# A nanobody interface on the UPF0237 protein CLMAG_52850

## The covered surface

The binder covers a patch of the bacterial UPF0237 protein CLMAG_52850 where a helix, several strands and their connecting loops meet. The patch mixes acidic, polar and hydrophobic side chains.

Target sequence, possibly a single domain of the protein: MKSFVTVLGNDKVGIIHEVTSVLSKNNVNILDINQTLLEGYFTMVMLVDLSKMEIDFTELKDKLESKANEIEVSIKIQRADIFNSMYKI

Starting nanobody (VHH): DVQLVESGGGVVQPGGSLRLSCVASGYKDSFSVMGWYRQAPGKEREKVAHIIILGKKYYADSAKGRFTISRDESKNTVYLQMNSLRPEDTAAYYCRARTGRTGEIYWGQGTLVTVSS

Structure prediction before any mutation:
């Protein structure tokens, strides 16, 4: 199962470390990463693999929301919606 | 220079309500974070609530369900609506803002809230 993690906020030291620490501690592998500064704002999109994590998606989402609260940036996670391509095409 | 000016503090009875305002001036761009902190006598300053970029709101456990943070982008103002006030809410309340591009942090002077009969 794959998902997108999107991060947006002011550029500051440690954003990548803080977000990727949550992912690695829960056995979430990063498949691809694109990071840039847009008008001085930190922006990052990651494609991640959830197939080996021992927590469910809701728990991961909650952990990412807690991190977003702590470091004061926007973090969103959205499943790659395989069911939409199987059932809604 | 950036200035944050709080207003709306005062004395209220338990169960009452107050609405705090914080007006920011001297900054031409958006703030990435605006929020409220408080410090009671003899206690450490604690976060009450904040709003981040894109408008997501976060509350301390002590504020959830009773306080509402909101923001008026057109007036560069952040509000804290405080309902069902309790004596333990007595504190100096401080506005905090972080600039969007540089990440600089600014604090207001504080406004006093006293909840007593």
């Amino acid at each position: 199962m794959k998902s997108f993690v999107t991060v947006l906020g002011n550029d500051k030291v440690g954003i990548i470390h803080e977000v990727t620490s949550v992912l690695s501690k829960n056995n979430v592998n990063i498949l691809d990463i694109n990071q840039t500064l847009l008008e001085g704002y930190f922006t990052m999109v990651m494609l991640v693999d959830l197939s080996k994590m021992e927590i469910d998606f809701t728990e991961l989402k909650d952990k990412l929301e807690s991190k977003a609260n702590e470091i004061e940036v926007s973090i969103k996670i959205q499943r790659a919606d395989i069911f939409n391509s199987m059932y809604k095409i | 220079d950036v200035q944050l000016v709080e207003s709306g503090g005062g004395v209220v009875q338990p169960g009452g309500s107050l609405r705090l305002s914080c007006v920011a001036s001297g900054y031409k761009d958006s703030f990435s974070v605006m929020g409220w902190y408080r410090q009671a006598p003899g206690k450490e300053r604690e976060k009450v609530a904040h709003i981040i970029i894109l408008g997501k709101k976060y509350y301390a456990d002590s504020a959830k369900g009773r306080f509402t943070i909101s923001r008026d982008e057109s007036k560069n103002t952040v509000y804290l609506q405080m309902n069902s006030l309790r004596p333990e809410d007595t504190a100096a309340y401080y506005c905090r803002a972080r600039t969007g591009r540089t990440g600089e942090i600014y604090w207001g002077q504080g406004t006093l809230v006293t909840v007593s009969s």

Numbering is sequential along each chain and follows no antibody scheme. On the target, E65, A68 and N69 lie on the helix; L8, G9, Y41 and S74 to K76 lie in strands; and N10, G40, E72 and V73 lie in loops. All structures here are computed, and every statement about binding rests on a predicted score for the interface, with nothing measured.

Each candidate makes replacements in the nanobody and is compared with the running best, initially the starting sequence.

## The E72 loop and its neighbors

The first candidate changes R to N at position 98 and G to S at position 103, both in CDR3. R98 forms a salt bridge with the target's E72 and rests against its N10, close to the like-charged K12, while G103 only grazes N10. Predicted affinity is far lower. The model cannot place the binder reliably, so new contacts are unknown. Losing the salt bridge or stiffening the loop could each contribute.

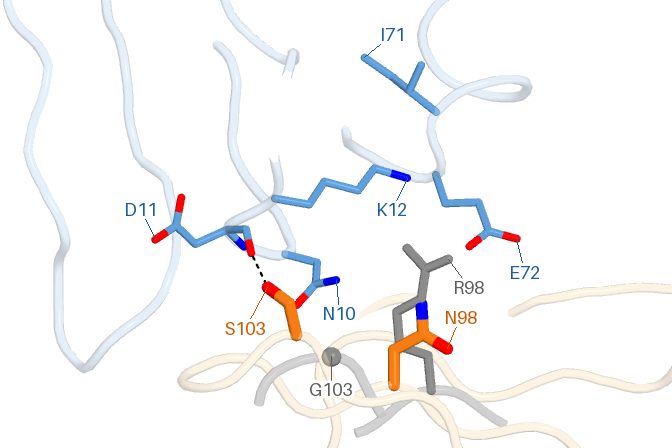
R to N at position 98 and G to S at position 103 near target N10, K12 and E72, with old side chains gray, new ones orange and target residues blue. Throughout, dashed lines are the polar contacts of just the one model drawn; the discussion ignores those that don't recur across predictions.

In CDR2, the next candidate makes I to V at position 52 and Y to A at position 58. I52 lies against the target's E72 and S74; Y58 hydrogen-bonds to its E65 and leans on N69. This pair comes out far behind in the prediction, without a dependable docking position. Valine removes little, whereas alanine strips a whole ring from the helix face and seems the likelier cause.

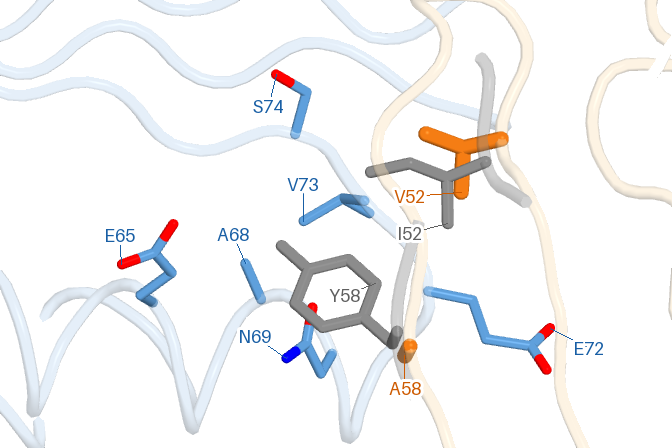
I to V at position 52 and Y to A at position 58, with target E65, N69, E72 and S74.

Another candidate combines H to N at position 50, R to E at position 98 and R to Q at position 101. H50 in CDR2 touches the target's N69 and E72, R98 pairs with E72, and R101 in CDR3 pairs with E39 and bonds to its backbone. The result is much less likely to bind, by the model, and its placement is uncertain. Removing positive charges and adding a negative one plausibly suits this acidic surface poorly.

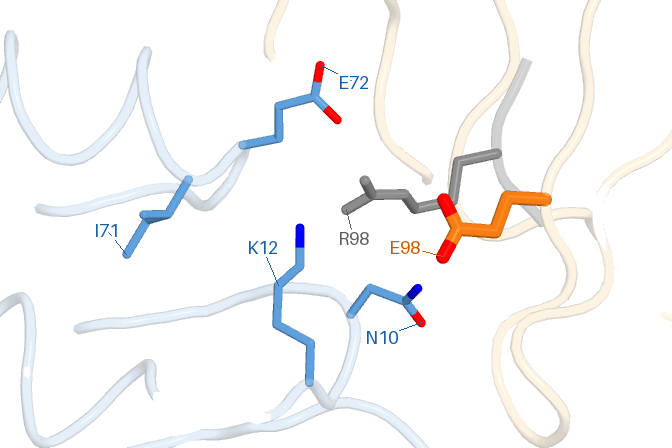
R to E at position 98, with target N10, K12 and E72.

V to R at position 33 in CDR1 comes with R to A at position 96 in CDR3. Both old residues meet the target's E72, the valine by packing and the arginine by a salt bridge. The candidate is greatly inferior by the score, and no trustworthy complex emerges. Although net charge is preserved, an arginine at position 33 may be too bulky or badly placed to substitute for R96.

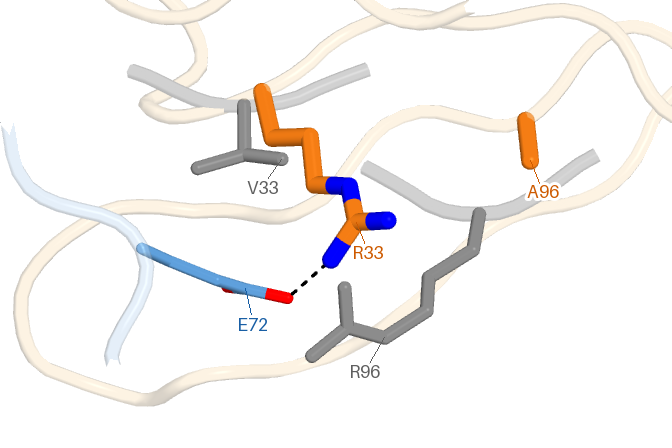
V to R at position 33 and R to A at position 96, beside target E72.

I to V at position 52 returns, now with S to D at position 32 in CDR1. I52 sits on the target's E72 and S74, and S32 just brushes its N10. Predicted affinity is higher, and both replacements enter the running best. D32 lies against N10 and hydrogen-bonds to its backbone, V52 adds contact with V73, and R98 gains a bond to the E72 backbone. A closer fit to the loops may explain the gain. Valine is evidently tolerated, which points to the alanine at position 58 in the earlier loss.

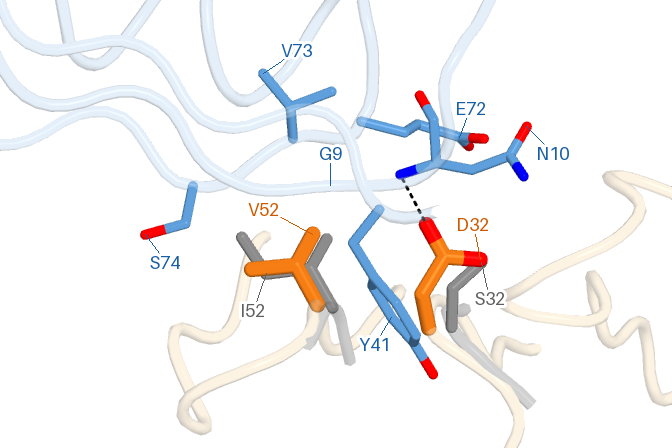
I to V at position 52 and S to D at position 32, with target N10, E72, V73 and S74.

## The helix face and the adjoining loops

The following candidate carries Y to V at position 58, T to L at position 102 and G to S at position 103. Y58 bonds to the target's E65 and now covers A68 and N69; the two CDR3 residues only skim N10. The prediction puts it far behind and settles on no reliable arrangement. Valine probably covers too little of the helix, though the CDR3 replacements could also matter.

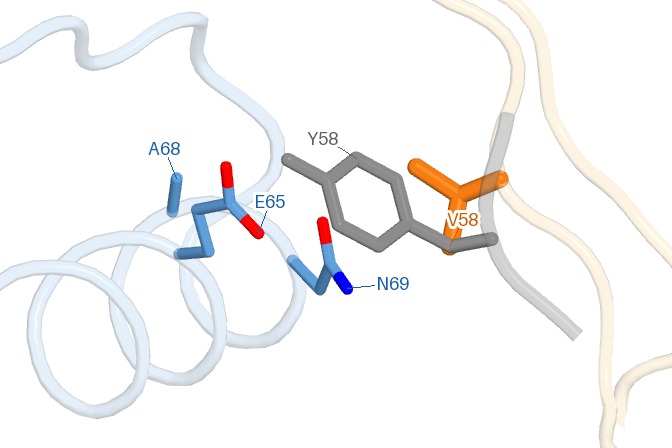
Y to V at position 58, facing target E65, A68 and N69.

Y to R at position 58 is then combined with G to Q at position 100 and G to S at position 103. Y58 lies on the helix, the backbone of G100 bonds to the target's N10, and G103 is at the fringe of that residue. By the model, binding is far less likely, with the orientation unresolved. Arginine could in principle pair with E65, but the ring is gone, as are glycines that may let CDR3 turn tightly.

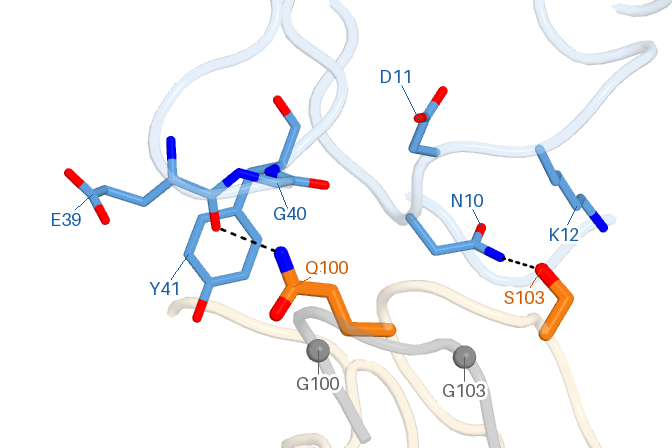
G to Q at position 100 and G to S at position 103, near target N10, E39, G40 and Y41.

Within CDR2, V to Y at position 52 accompanies Y to H at position 58. V52 nestles against the target's E72, V73 and S74, while Y58 spans E65, A68 and N69. Predicted affinity drops sharply, and there is no credible complex to inspect. Tyrosine may crowd the valine's site, and histidine offers the helix a smaller, more polar ring.

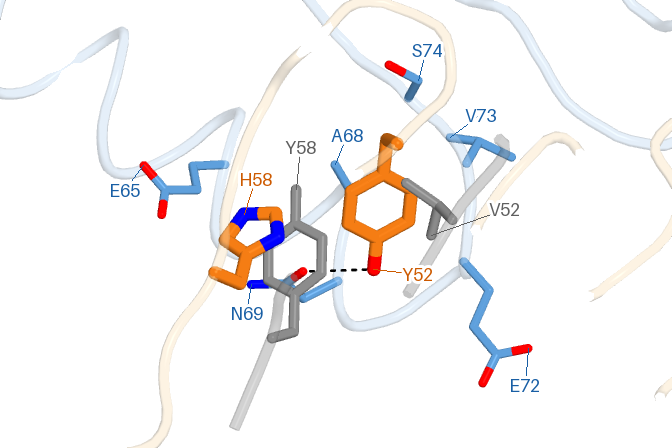
V to Y at position 52 and Y to H at position 58, with target E65, A68, N69 and E72 to S74.

R to K at position 98 is tried with G to S at position 103. R98 engages both the side chain and backbone of the target's E72 and touches N10, which G103 grazes. This candidate is inferior by the score. K98 keeps the salt bridge but loses the backbone bond and the N10 contact. S103 hydrogen-bonds to N10 while G100 stops doing so, suggesting that the new bond comes at the cost of a better loop arrangement.

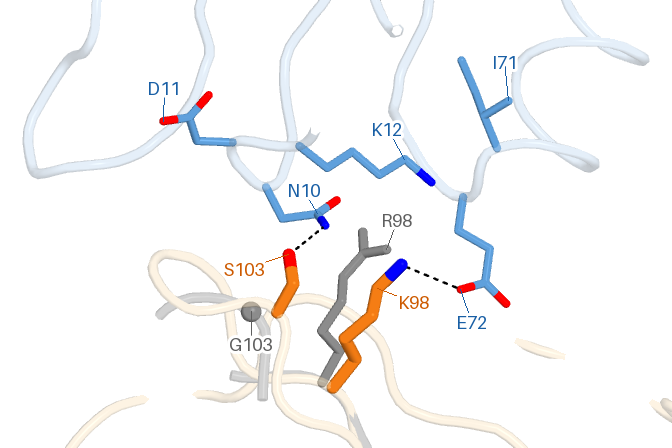
R to K at position 98 and G to S at position 103, with target N10, K12 and E72.

S to Y at position 30 in CDR1 is paired with Y to R at position 58. S30 has only glancing contact with the target's Y41, and Y58 rests on the helix. The pair is far behind in the prediction, with no well-defined placement. Arginine at position 58 has now fared badly with different partners, which casts suspicion on it without clearing the bulky Y30.

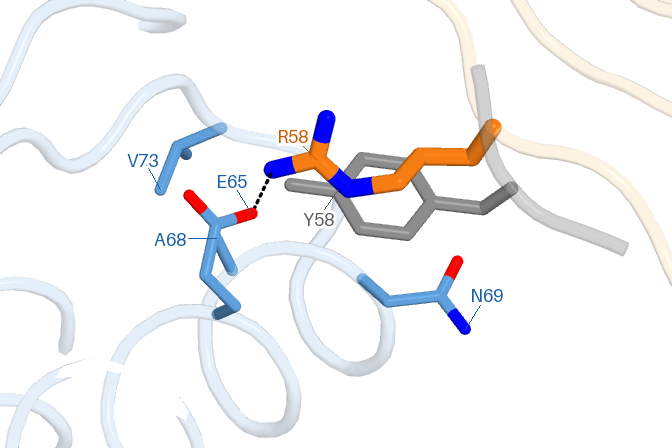
Y to R at position 58, with target E65, A68, N69 and V73.

Next come V to H at position 52 and R to Q at position 101. V52 contacts the target's E72 to S74, while R101 by now only brushes N10, E39 and G40. The model rates binding much less likely and cannot position the nanobody with confidence. As with tyrosine, a ring may not fit at position 52, although the lost charge at position 101 remains a possible cause.

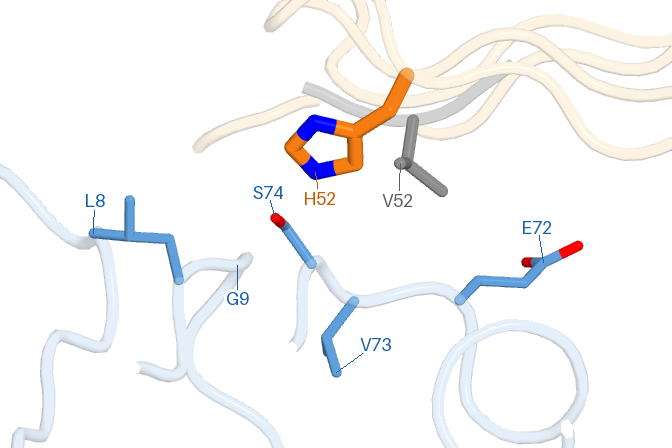
V to H at position 52, with target L8, E72, V73 and S74.

## The S74 strand and the surrounding contacts

A candidate confined to CDR2 makes L to G at position 54, K to Q at position 56 and Y to F at position 58. L54 lies on the target's L8, K56 hardly reaches E65, and Y58 bonds to E65 while covering A68 and N69. It comes out ahead in the prediction and becomes the running best.

Q56 hydrogen-bonds to S74 and the I75 backbone and touches K76, to which the backbone of G54 also bonds. F58 retains the A68 and N69 packing, while R98 loses contact with N10. The strand bonds plausibly drive the gain, though no replacement is isolated. At position 58, the ring appears to matter more than the hydroxyl.

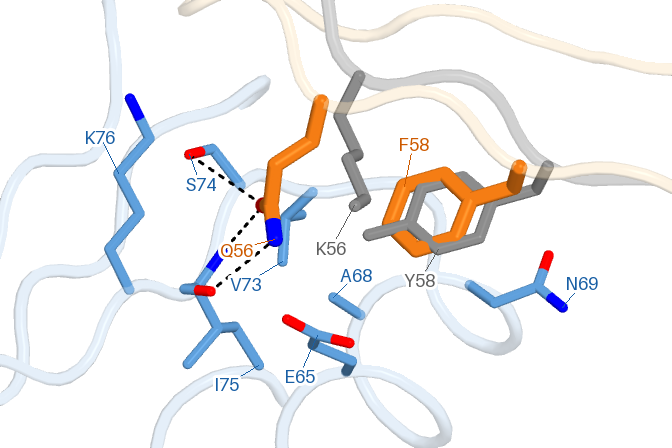
Y to F at position 58 and K to Q at position 56, with target E65, A68, N69 and S74 to K76.

D to G at position 32 is made alongside G to N at position 55 in CDR2. D32 touches the target's N10 and bonds to its backbone; G55 has no lasting target contact. The candidate is superior by the score, so both replacements carry forward.

G32 only skims N10 and Y41, and N55 makes no stable contact, so neither explains the gain directly. Elsewhere, Q56 settles against S74 and the backbone of T99 bonds to N10. R98 returns to N10, giving up its bonds to E72 and its closeness to K12. The smaller residue at position 32 may let CDR3 reseat.

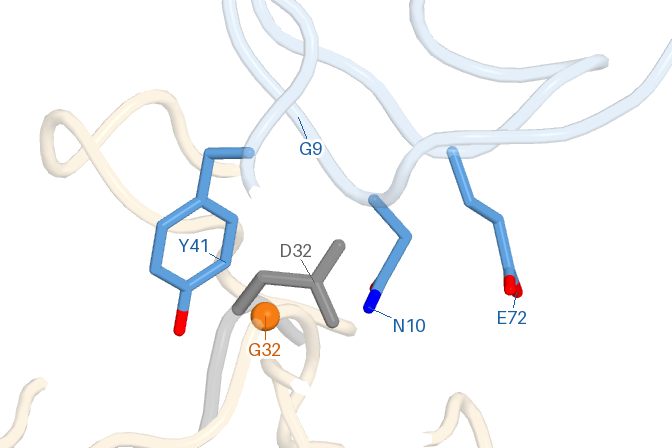
D to G at position 32, with target G9, N10, Y41 and E72.

The next replacements are Q to R at position 56 and R to Y at position 96. Q56 bonds to the target's S74 and I75 backbone, and R96 forms a salt bridge with E72. Predicted affinity is much lower. R56 keeps the I75 bond but trades S74 for a salt bridge with E65, and Y96 offers E72 a neutral hydrogen bond. R98 pairs with E72 again, near K12, while T99 and G100 lose their bonds to N10. The new salt bridges apparently cannot repay these losses.

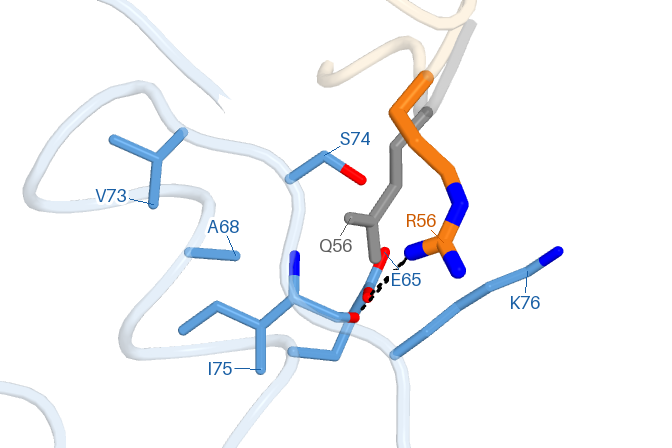
Q to R at position 56, with target E65, S74, I75 and K76.

## The N10 loop and the nearby strands

In CDR3, R to Q at position 98 joins T to A at position 99. R98 rests on the target's N10, and the T99 backbone bonds to it. The prediction is about level, leaving the running best in place. The backbones of Q98 and G32 now bond to N10, A99 only grazes it, and S30 loses a hydrogen bond to Y41. These exchanges may cancel, and the charge at position 98 seems dispensable in this arrangement.

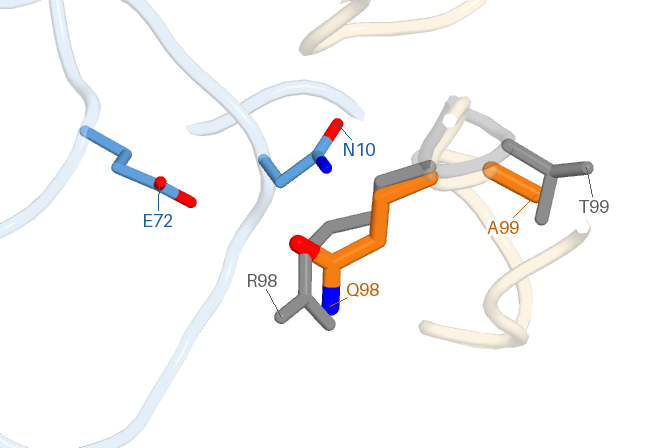
R to Q at position 98 and T to A at position 99, with target N10 and E72.

S to Q at position 30 is combined with G to V at position 100. S30 now bonds to the target's Y41 through both side chain and backbone, and the G100 backbone bonds to N10. This candidate is less likely to bind, by the model. Q30 scarcely reaches Y41, and V100 lies against G40 and Y41 without the N10 bond. The added packing seems a poor exchange for the hydrogen bonds of the smaller residues.

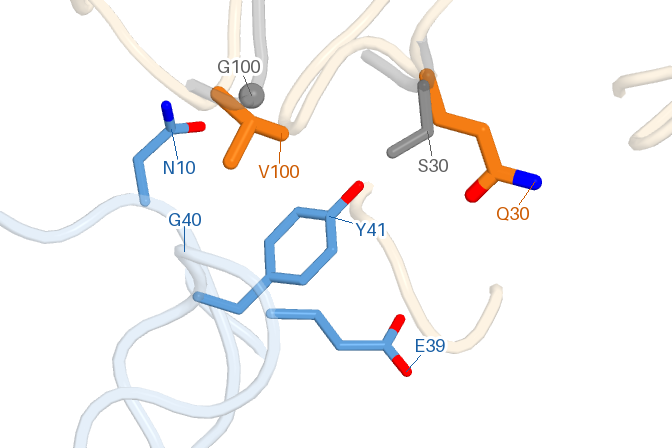
G to V at position 100 and S to Q at position 30, with target N10, G40 and Y41.

Another combination is I to V at position 53, R to Q at position 98 and E to A at position 104. I53 in CDR2 sits on the target's L8 and Y41, R98 touches N10, and E104 in CDR3 has no persistent partner. Predicted affinity is essentially unchanged, and the replacements are not kept. V53 retains both contacts and adds G9, Q98 brushes N10 and E72, and A104 stays clear. Either branched hydrophobic residue seems to suit position 53.

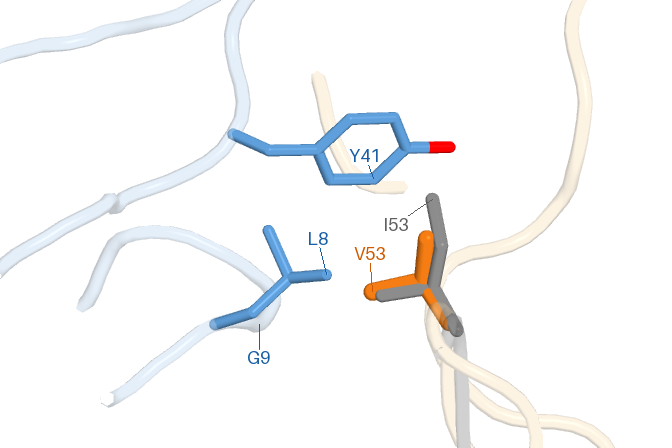
I to V at position 53, against target L8, G9 and Y41.

Q to E at position 56 is tried with T to A at position 99. Q56 lies against the target's S74 and bonds to it and the I75 backbone, while T99 bonds to N10 through its backbone. By the score the candidate is comparable, and the running best stands. E56 keeps the strand bonds despite the like-charged E65 nearby. A99 keeps the N10 bond, though G100 loses its own. Shape and hydrogen bonding may matter more than neutrality at position 56.

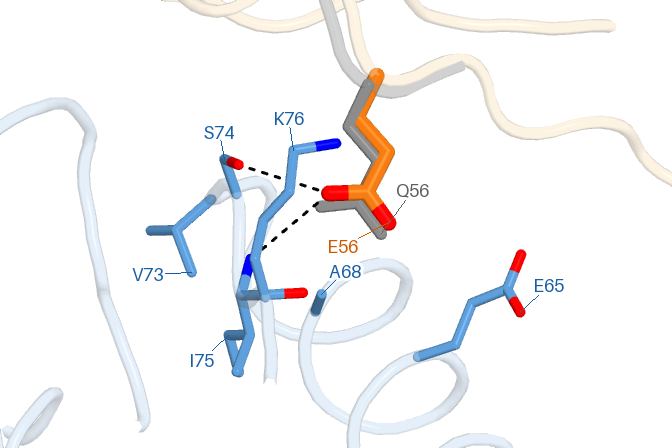
Q to E at position 56, with target E65, S74 and I75.

## The resulting complex

The overall best carries G32, V52, G54, N55, Q56 and F58 in place of the starting residues. Its predicted affinity is far higher than at the start, although the modelled interface is only moderately confident.

Final nanobody: DVQLVESGGGVVQPGGSLRLSCVASGYKDSFGVMGWYRQAPGKEREKVAHIVIGNQKFYADSAKGRFTISRDESKNTVYLQMNSLRPEDTAAYYCRARTGRTGEIYWGQGTLVTVSS

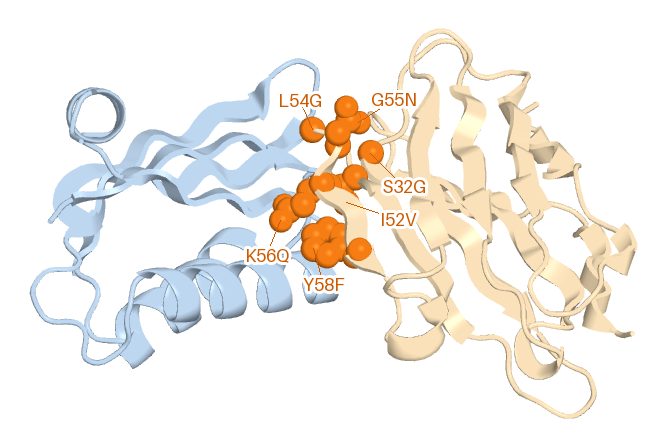
The whole final complex, with the target pale blue, the binder pale orange and side chains that differ from the start as orange spheres.

## What this target wants from a binder

The predictions favor a hydrophobic ring at binder position 58 against the target's E65, A68 and N69, a compact branched residue at 52 against E72 to S74, and isoleucine or valine at 53 against L8 and Y41. Position 56 suits glutamine, or apparently glutamate, bonding to S74 and the I75 backbone.

The target's E72 is held by salt bridges from the binder's R96 and framework K47, with V33 and H50 packed alongside; K47 itself was never varied. The target's N10 is met by the CDR3 backbone, where positions 98 and 99 tolerate some change in the final arrangement. Small residues are favored nearby: serine at 30 for bonding to Y41, and glycine at 32, 100 and 103.

The predictions argue against rings at position 52, alanine, valine, arginine or histidine at 58, arginine at 56, replacing R96, and enlarging S30 or the CDR3 glycines. Every candidate combines replacements, so these preferences remain inferences about individual positions.